# Fitting a nanobody to the strands of LSm3

The site on U6 snRNA-associated Sm-like protein LSm3 poses a mixed chemical problem. Its β-strands present nonpolar side chains close to a histidine, several aspartates and polar backbone groups, all of which a binding surface has to accommodate.

Target sequence: MADEVEQQPTTNTVEEPLDLIRLSLDERIYVKMRNDRELRGRLHAYDQHLNMILGDVEETVTTVEIDEETYEELYKSTKRNIPMLFVRGDGVVLVAPPLRVG

Starting nanobody: EVQLVESGGGLVQPGGSLTLSCAASGFTGSIVFQAWYRQAPGKKRELVAGILSGGITTYMDSVKGRFTISRDNAKNSVYLQMNSLRAEDTAVYYCAALEIIDDEEFQYWGQGTLVTVSS

The predicted pose of the binder on its target:
């Protein structure tokens, strides 16, 4: 298994969500929401409550279905593109910088 | 029903100025974001400027210092003052808004107004 490492300083105070968001302005950002909703988009704006405006957003929503034959839980993901999206800060679970390939 | 109506587009010389207006009506919930987007032929629609309900503004890099977004909160009208226009600013400009009604988000787009910057 390849270890894909983000270069993130572990010794400073830039771990608060607002600090990461400030550094991500006009960059792509990953946002995990409650209800298994994941967002990847360009951060257009934010406020002190972590409310954000994202552009060119890819939304991934994961749902659980029960297979009628095996009775196993199946996880299905649905993706859609959203040109402009308001994100309520109180629904944010996690923010992260975009993944870097290579 | 929500309606966004743009006006103020036209033909202007490089270096000139225009003011775009967006008249808005029909909102019943909370307006969280209002913005101007633009689309040139063969290009993706892109955010030009936006304003959050709390007054925080955002601008694309190429228009900073030249364009100013403003809002009349009483009317929910939005304006874009465009100065020092360049040929690259030629596009159809769209007014856009995001509204929250009962925890659901709705986006609205105007019909667009053409801005042509040419000699």

All structures and binding effects described here are computed, not measured. Residues are numbered sequentially along each chain rather than by an antibody scheme.

At the start, the binder's CDR1 and CDR3 cover target Ile53, Met84, Leu85 and Phe86, while CDR2 lies along target His44, Ala45 and Asp47. Each step makes replacements in the baseline, the best design so far.

## 1. L52I/L98D

Binder Leu52 rests on target Ala45 and Ile53, and binder Leu98 on Met84, Leu85 and Phe86. The variant scores far below the baseline, with no reliable pose. Burying a carboxylate among nonpolar side chains is a likely cause, though L52I may contribute.

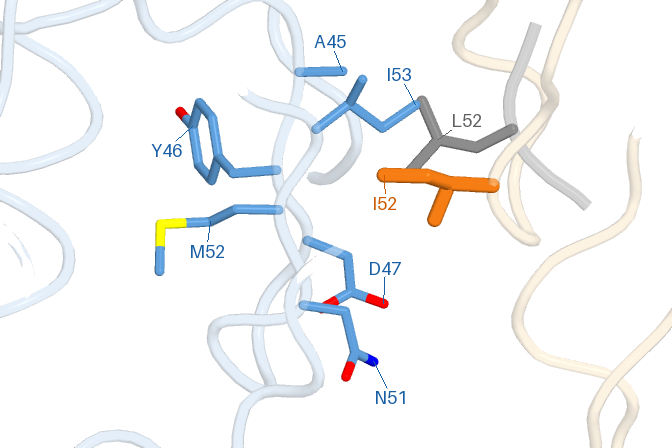
L52I near target Ala45 and Ile53, with the old side chain gray, the new one orange and target residues blue. Only one of the repeated predictions is pictured each time, with dashes for its possible hydrogen bonds; a bond that most other predictions lack is treated as absent in the text.

## 2. F33E/A97L

Binder Phe33 lies against target Ile53 and Met84, while binder Ala97 only grazes Met84. Computed binding drops sharply, and the nanobody cannot be placed with confidence. Glutamate probably suits this greasy patch poorly, but its effect is not separated from that of A97L.

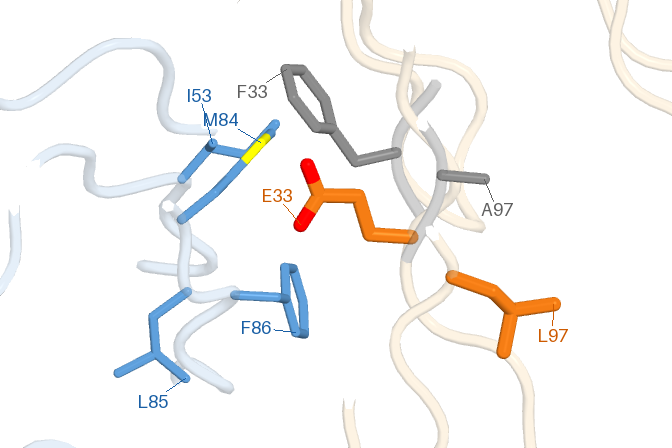
F33E/A97L beside target Ile53, Met84, Leu85 and Phe86.

## 3. V32T/E105V

Binder Val32 touches target Phe86. Binder Glu105 contacts Leu85 and Phe86 and hydrogen-bonds to the Phe86 backbone. The pair is predicted to impair binding severely, leaving no dependable pose. Valine's side chain cannot make that bond, and threonine brings a hydroxyl to a nonpolar contact; either could matter.

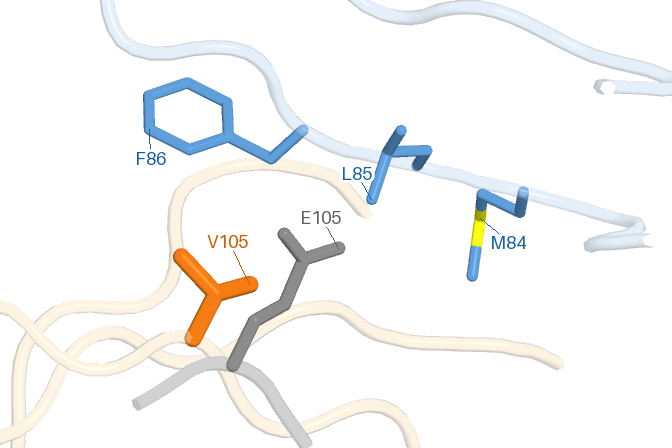
E105V beside target Met84, Leu85 and Phe86.

## 4. E105Q

Binder Glu105, the partner of the target's Phe86 backbone, now changes alone. The modelled interaction gets stronger, and E105Q enters the baseline. Gln105 keeps the hydrogen bond and the Phe86 contact, though not the Leu85 contact. A neutral amide probably costs less to withdraw from water than a carboxylate.

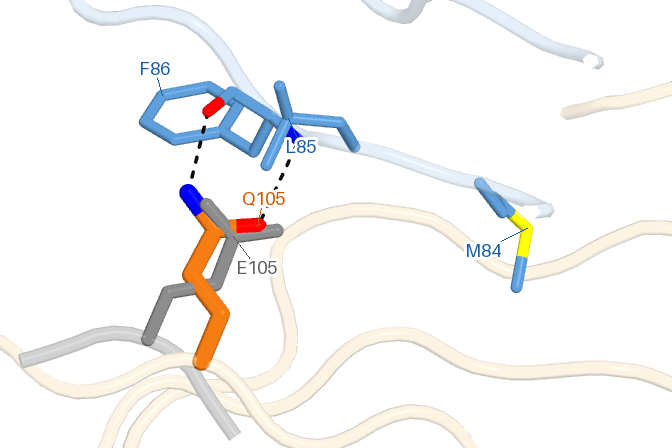
E105Q next to target Leu85 and Phe86.

## 5. L98W

Binder Leu98 sits against target Met84, Leu85 and Phe86. With tryptophan there, the design scores far below the baseline and has no credible pose. The double ring is probably too large, which suggests that nonpolar character alone is not enough here.

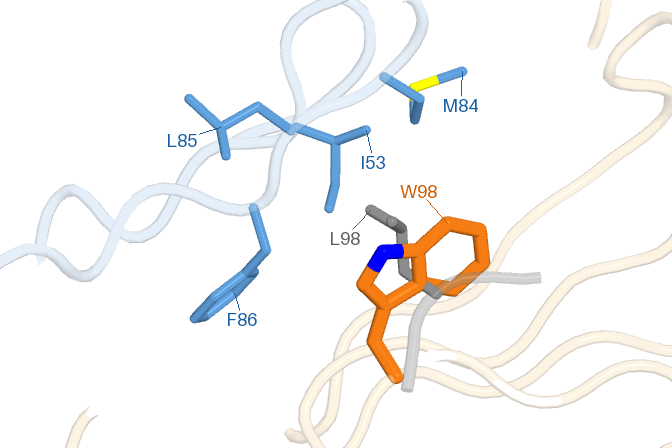
L98W among target Ile53, Met84, Leu85 and Phe86.

## 6. F33K/Q107L

Binder Phe33 covers target Ile53 and Met84, and binder Gln107 touches Pro83 in a target loop. Computed binding goes down steeply, and the pose becomes uncertain. Charges of both signs at position 33 have now accompanied large losses, suggesting a need for a nonpolar group, although neither is tested alone.

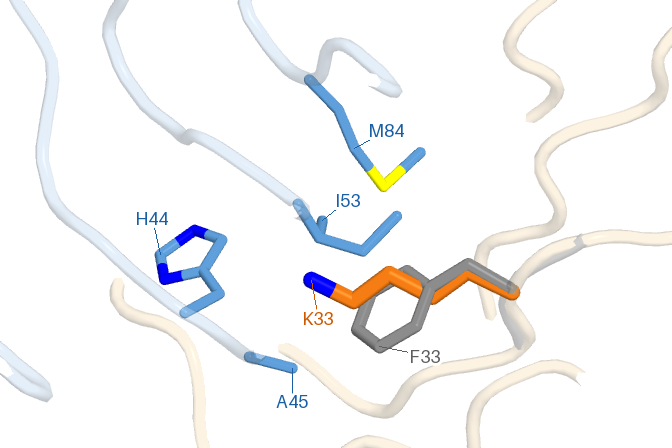
F33K laid onto the earlier design's pose, near target Ile53 and Met84.

## 7. F33E/Q105F

These replacements remove the binder's ring over target Ile53 and Met84 and its amide bonded to the Phe86 backbone. The modelled interaction gets much weaker, with no trustworthy placement. A buried charge, a missing hydrogen bond or both could be responsible.

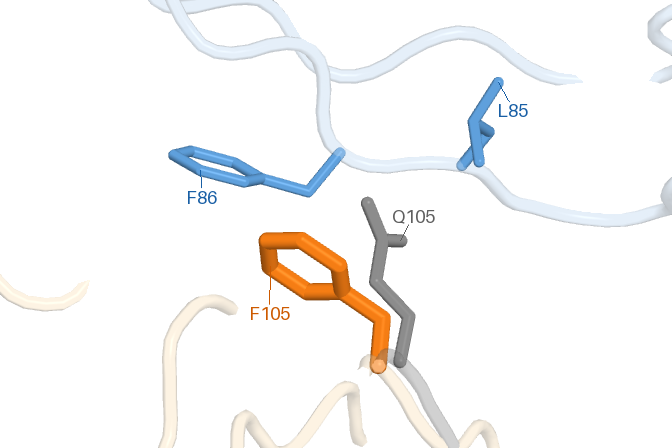
Q105F laid onto the earlier design's pose, beside target Leu85 and Phe86.

## 8. I56L

Binder Ile56 in CDR2 leans on target Asp47. Its isomer leucine is predicted to impair binding. Leu56 only brushes target Tyr46, and binder Leu52 loses contact with Ile53, so moving the side-chain branch seems to loosen the local fit.

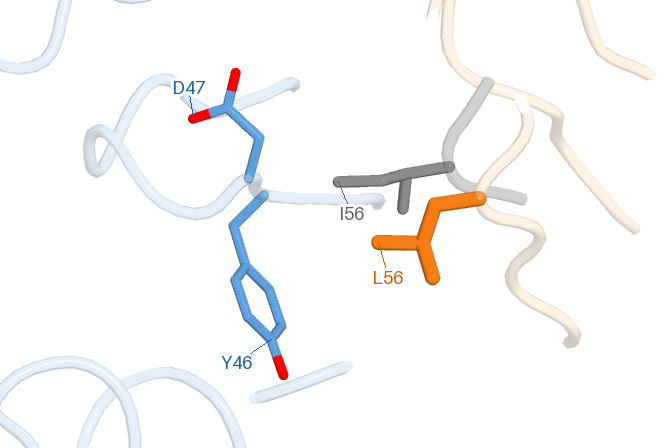
I56L near target Tyr46 and Asp47.

## 9. L52F/T58H

Binder Leu52 contacts target Ala45 and Ile53. Binder Thr58 contacts His44 and Ala45 and hydrogen-bonds to the His44 backbone. The variant scores below the baseline.

Phe52 additionally reaches target Tyr46 and Phe86, while His58 meets Leu25 and Ala45 without the backbone bond. Elsewhere, binder Phe33 trades Met84 for Ala45, Tyr37 gains His44, and Leu98 loses Leu85. The added contacts apparently do not repay the lost bond and disturbed packing.

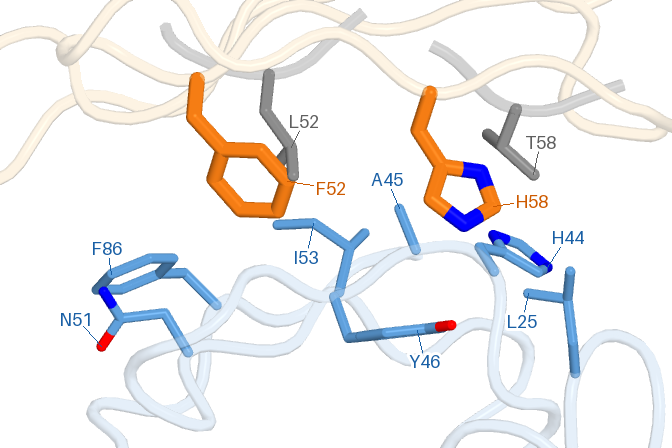
L52F/T58H among target Leu25, His44, Ala45, Tyr46, Ile53 and Phe86.

## 10. I56F/T58A

Binder Ile56 touches target Asp47, and binder Thr58 holds the His44 backbone. Computed binding goes down. Phe56 spans target Asp47 and Gln48, and Ala58 touches Leu25 and Ala45. As in step 9, losing the hydroxyl and its bond is a plausible cause, though not an isolated one.

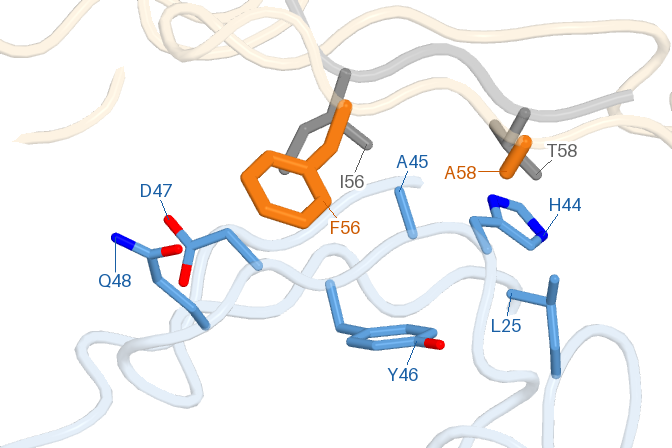
I56F/T58A near target Leu25, His44, Ala45, Asp47 and Gln48.

## 11. T57L/L98I

Binder Thr57 has no persistent target contact, whereas binder Leu98 meets Met84, Leu85 and Phe86. The pair is predicted to improve binding, and both replacements join the baseline.

Ile98 keeps the same partners, and Leu57 still makes no lasting contact. Binder Tyr37 gains target His44, and binder Leu52 gains Tyr46 and Asp47. A reshaped side chain of equal size at position 98 may seat the binder better, or Leu57 may act indirectly through CDR2.

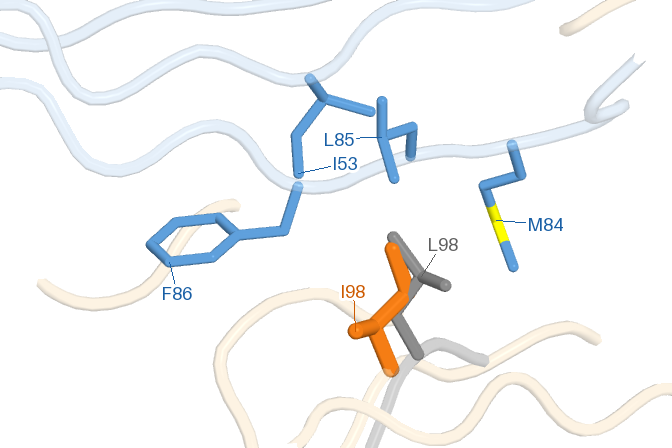
L98I against target Met84, Leu85 and Phe86.

## 12. I56V/Q105V

In this baseline, binder Ile56 only skims target Tyr46 and Asp47, while binder Gln105 bonds to the Phe86 backbone. The modelled interaction weakens greatly. Val105 touches Phe86 without the bond, Val56 grazes Tyr46, and binder Ile98 loses Leu85. The missing bond is the likeliest reason, though I56V may add to it.

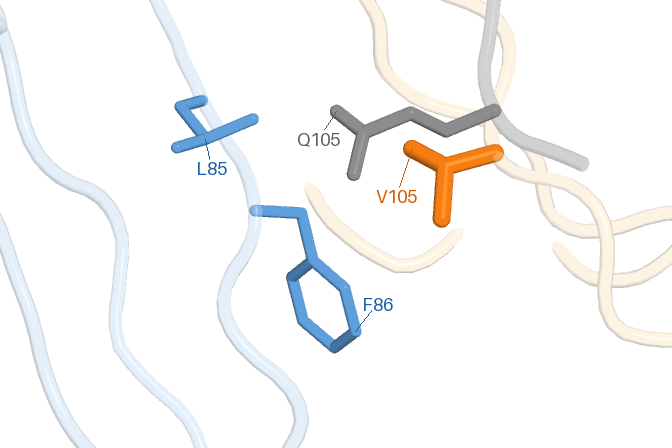
Q105V beside target Leu85 and Phe86.

## 13. F33V

Binder Phe33, over target Ile53 and Met84, is replaced alone. The result scores far below the baseline. Val33 touches Ile53 and Phe86 but not Met84; binder Tyr37 also loses its packing and hydrogen bond with His44, and binder Gln107 its packing with Met84. Position 33 appears to need a large side chain as well as a nonpolar one.

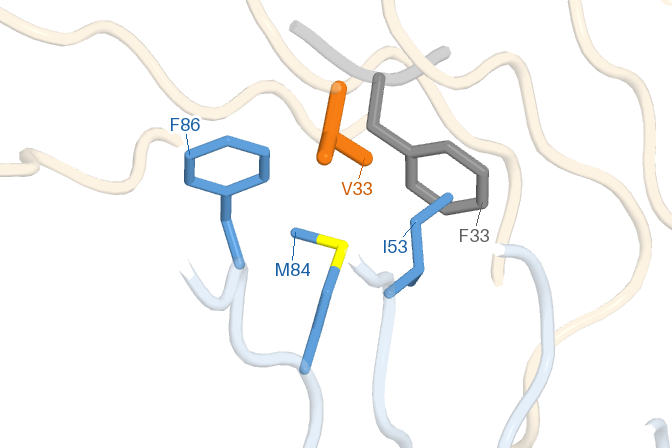
F33V among target Ile53, Met84 and Phe86.

## 14. Q105Y/Y108L

Binder Gln105 bonds to the target's Phe86 backbone, and binder Tyr108 has marginal contact with Met84. Computed binding falls a long way. Tyr105 lies against Phe86 and Arg88 without the bond, Leu108 stays marginal, and binder Ile100 loses Phe86. Aromatic packing seems a poor substitute for the backbone bond, although Y108L is not tested separately.

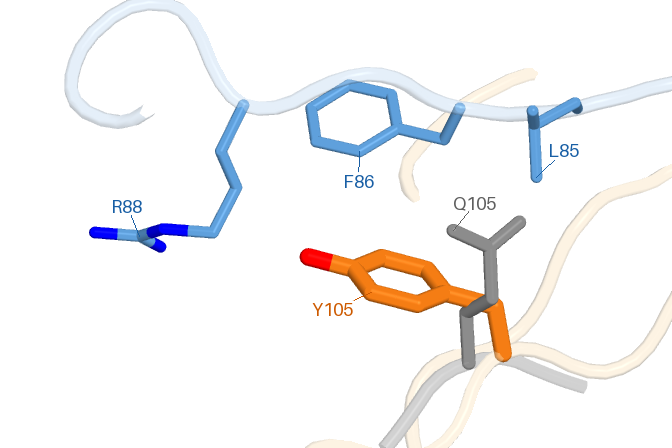
Q105Y near target Leu85, Phe86 and Arg88.

## 15. F33W/T58S

Binder Phe33 contacts target Ile53 and Met84, while binder Thr58 touches His44 and Ala45 and bonds to the His44 backbone. Computed binding goes up, and this variant becomes the baseline.

Trp33 adds Ala45 to the ring's partners, and Ser58 keeps the backbone bond without threonine's packing. Binder Ile56 regains Asp47, while binder Tyr37 loses its hydrogen bond to His44. The broader ring probably covers the patch better, but either replacement could supply the gain.

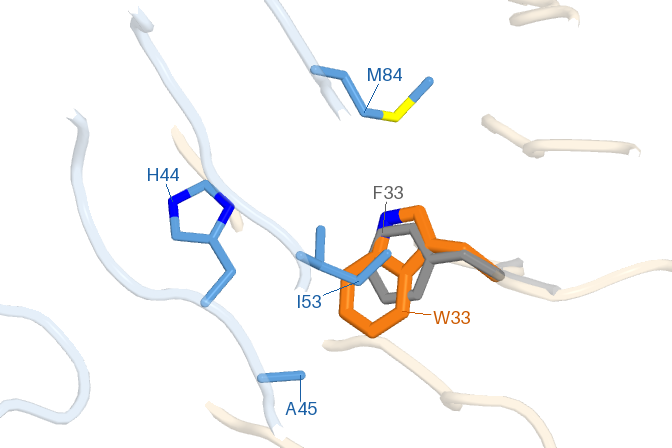
F33W among target His44, Ala45, Ile53 and Met84.

## 16. W33Y/Y108M

Binder Trp33 spans target Ala45, Ile53 and Met84, and binder Tyr108 just reaches Met84. The modelled interaction gets weaker. Tyr33 gives up Ala45 and Met108 remains peripheral, while binder Tyr37 recovers its bond to His44. This suggests, without isolating it, that ring coverage matters more than that bond.

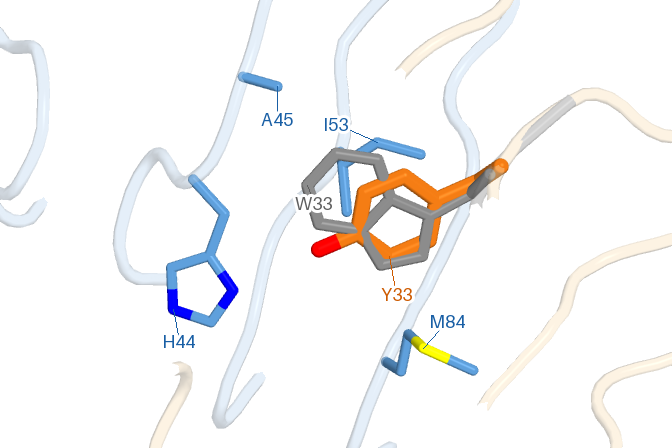
W33Y near target His44, Ala45, Ile53 and Met84.

## 17. I100T/D103E

Binder Ile100 touches target Phe86, and binder Asp103 has no consistent partner. The variant scores about level with the baseline. Thr100 keeps the contact, Glu103 finds none, and the bond from binder Tyr37 to target His44 returns. Both positions seem to tolerate these replacements.

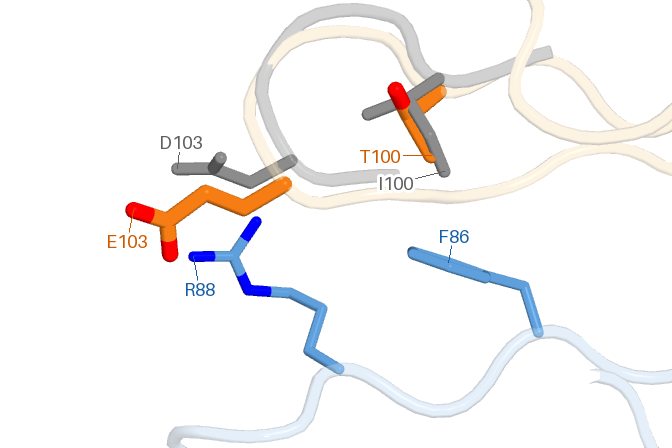
I100T/D103E near target Phe86 and Arg88.

## 18. Q34M/Q107T

Binder Gln34 makes no stable target contact, while binder Gln107 now lies against Met84 and bonds to its backbone. Computed binding is essentially unchanged, so the baseline stays. Met34 remains uninvolved, and Thr107 keeps the packing without the bond, which suggests that this bond contributes little.

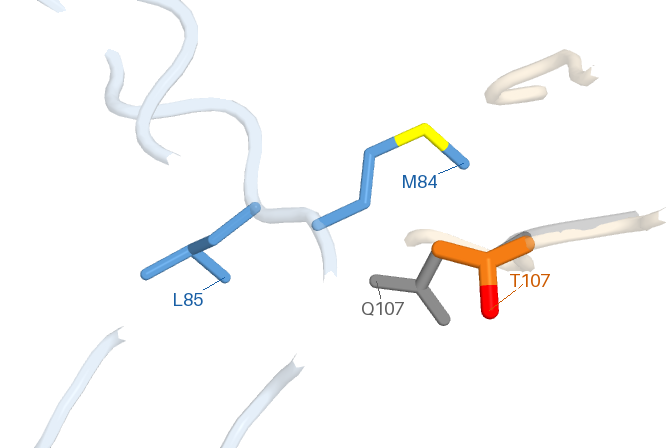
Q107T beside target Met84 and Leu85.

## The resulting design

The best design is that of step 15, carrying F33W/T57L/T58S/L98I/E105Q. It scores far above the starting nanobody, and its interface is predicted with confidence.

Final sequence: EVQLVESGGGLVQPGGSLTLSCAASGFTGSIVWQAWYRQAPGKKRELVAGILSGGILSYMDSVKGRFTISRDNAKNSVYLQMNSLRAEDTAVYYCAAIEIIDDEQFQYWGQGTLVTVSS

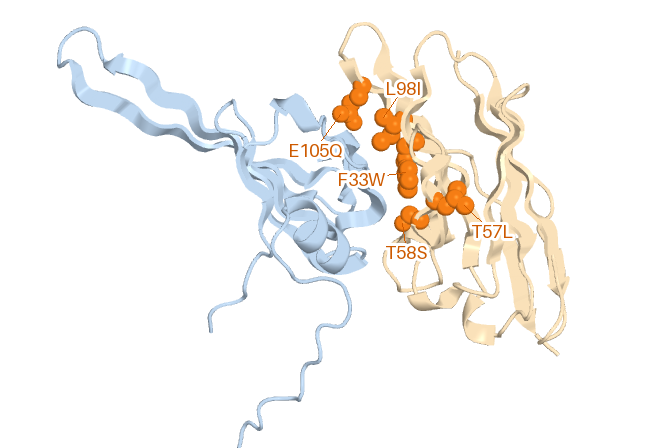
The whole final complex, with the target pale blue, the binder pale orange and side chains that differ from the start as orange spheres.

## What LSm3 wants from a binder

The predictions favor closely fitted nonpolar cover for target Ala45, Ile53, Met84, Leu85 and Phe86. Binder position 33 does best with a large aromatic ring, tryptophan in the best design, and position 98 with a medium aliphatic side chain such as isoleucine or leucine. Binder Leu52 and Ile56 extend the contact toward target Tyr46 and Asp47.

They also favor hydrogen bonds to the target backbone on either side of this cover: a neutral glutamine at binder position 105 for Phe86, and a small hydroxyl side chain at 58 for His44. The case for position 58 rests on paired replacements only.

The choices to avoid, on these predictions, are charge at binder positions 33 or 98, a small residue at 33, a bulky ring at 98, leucine at 56, and side chains at 58 or 105 that give up the backbone bond, even when they touch more of the target.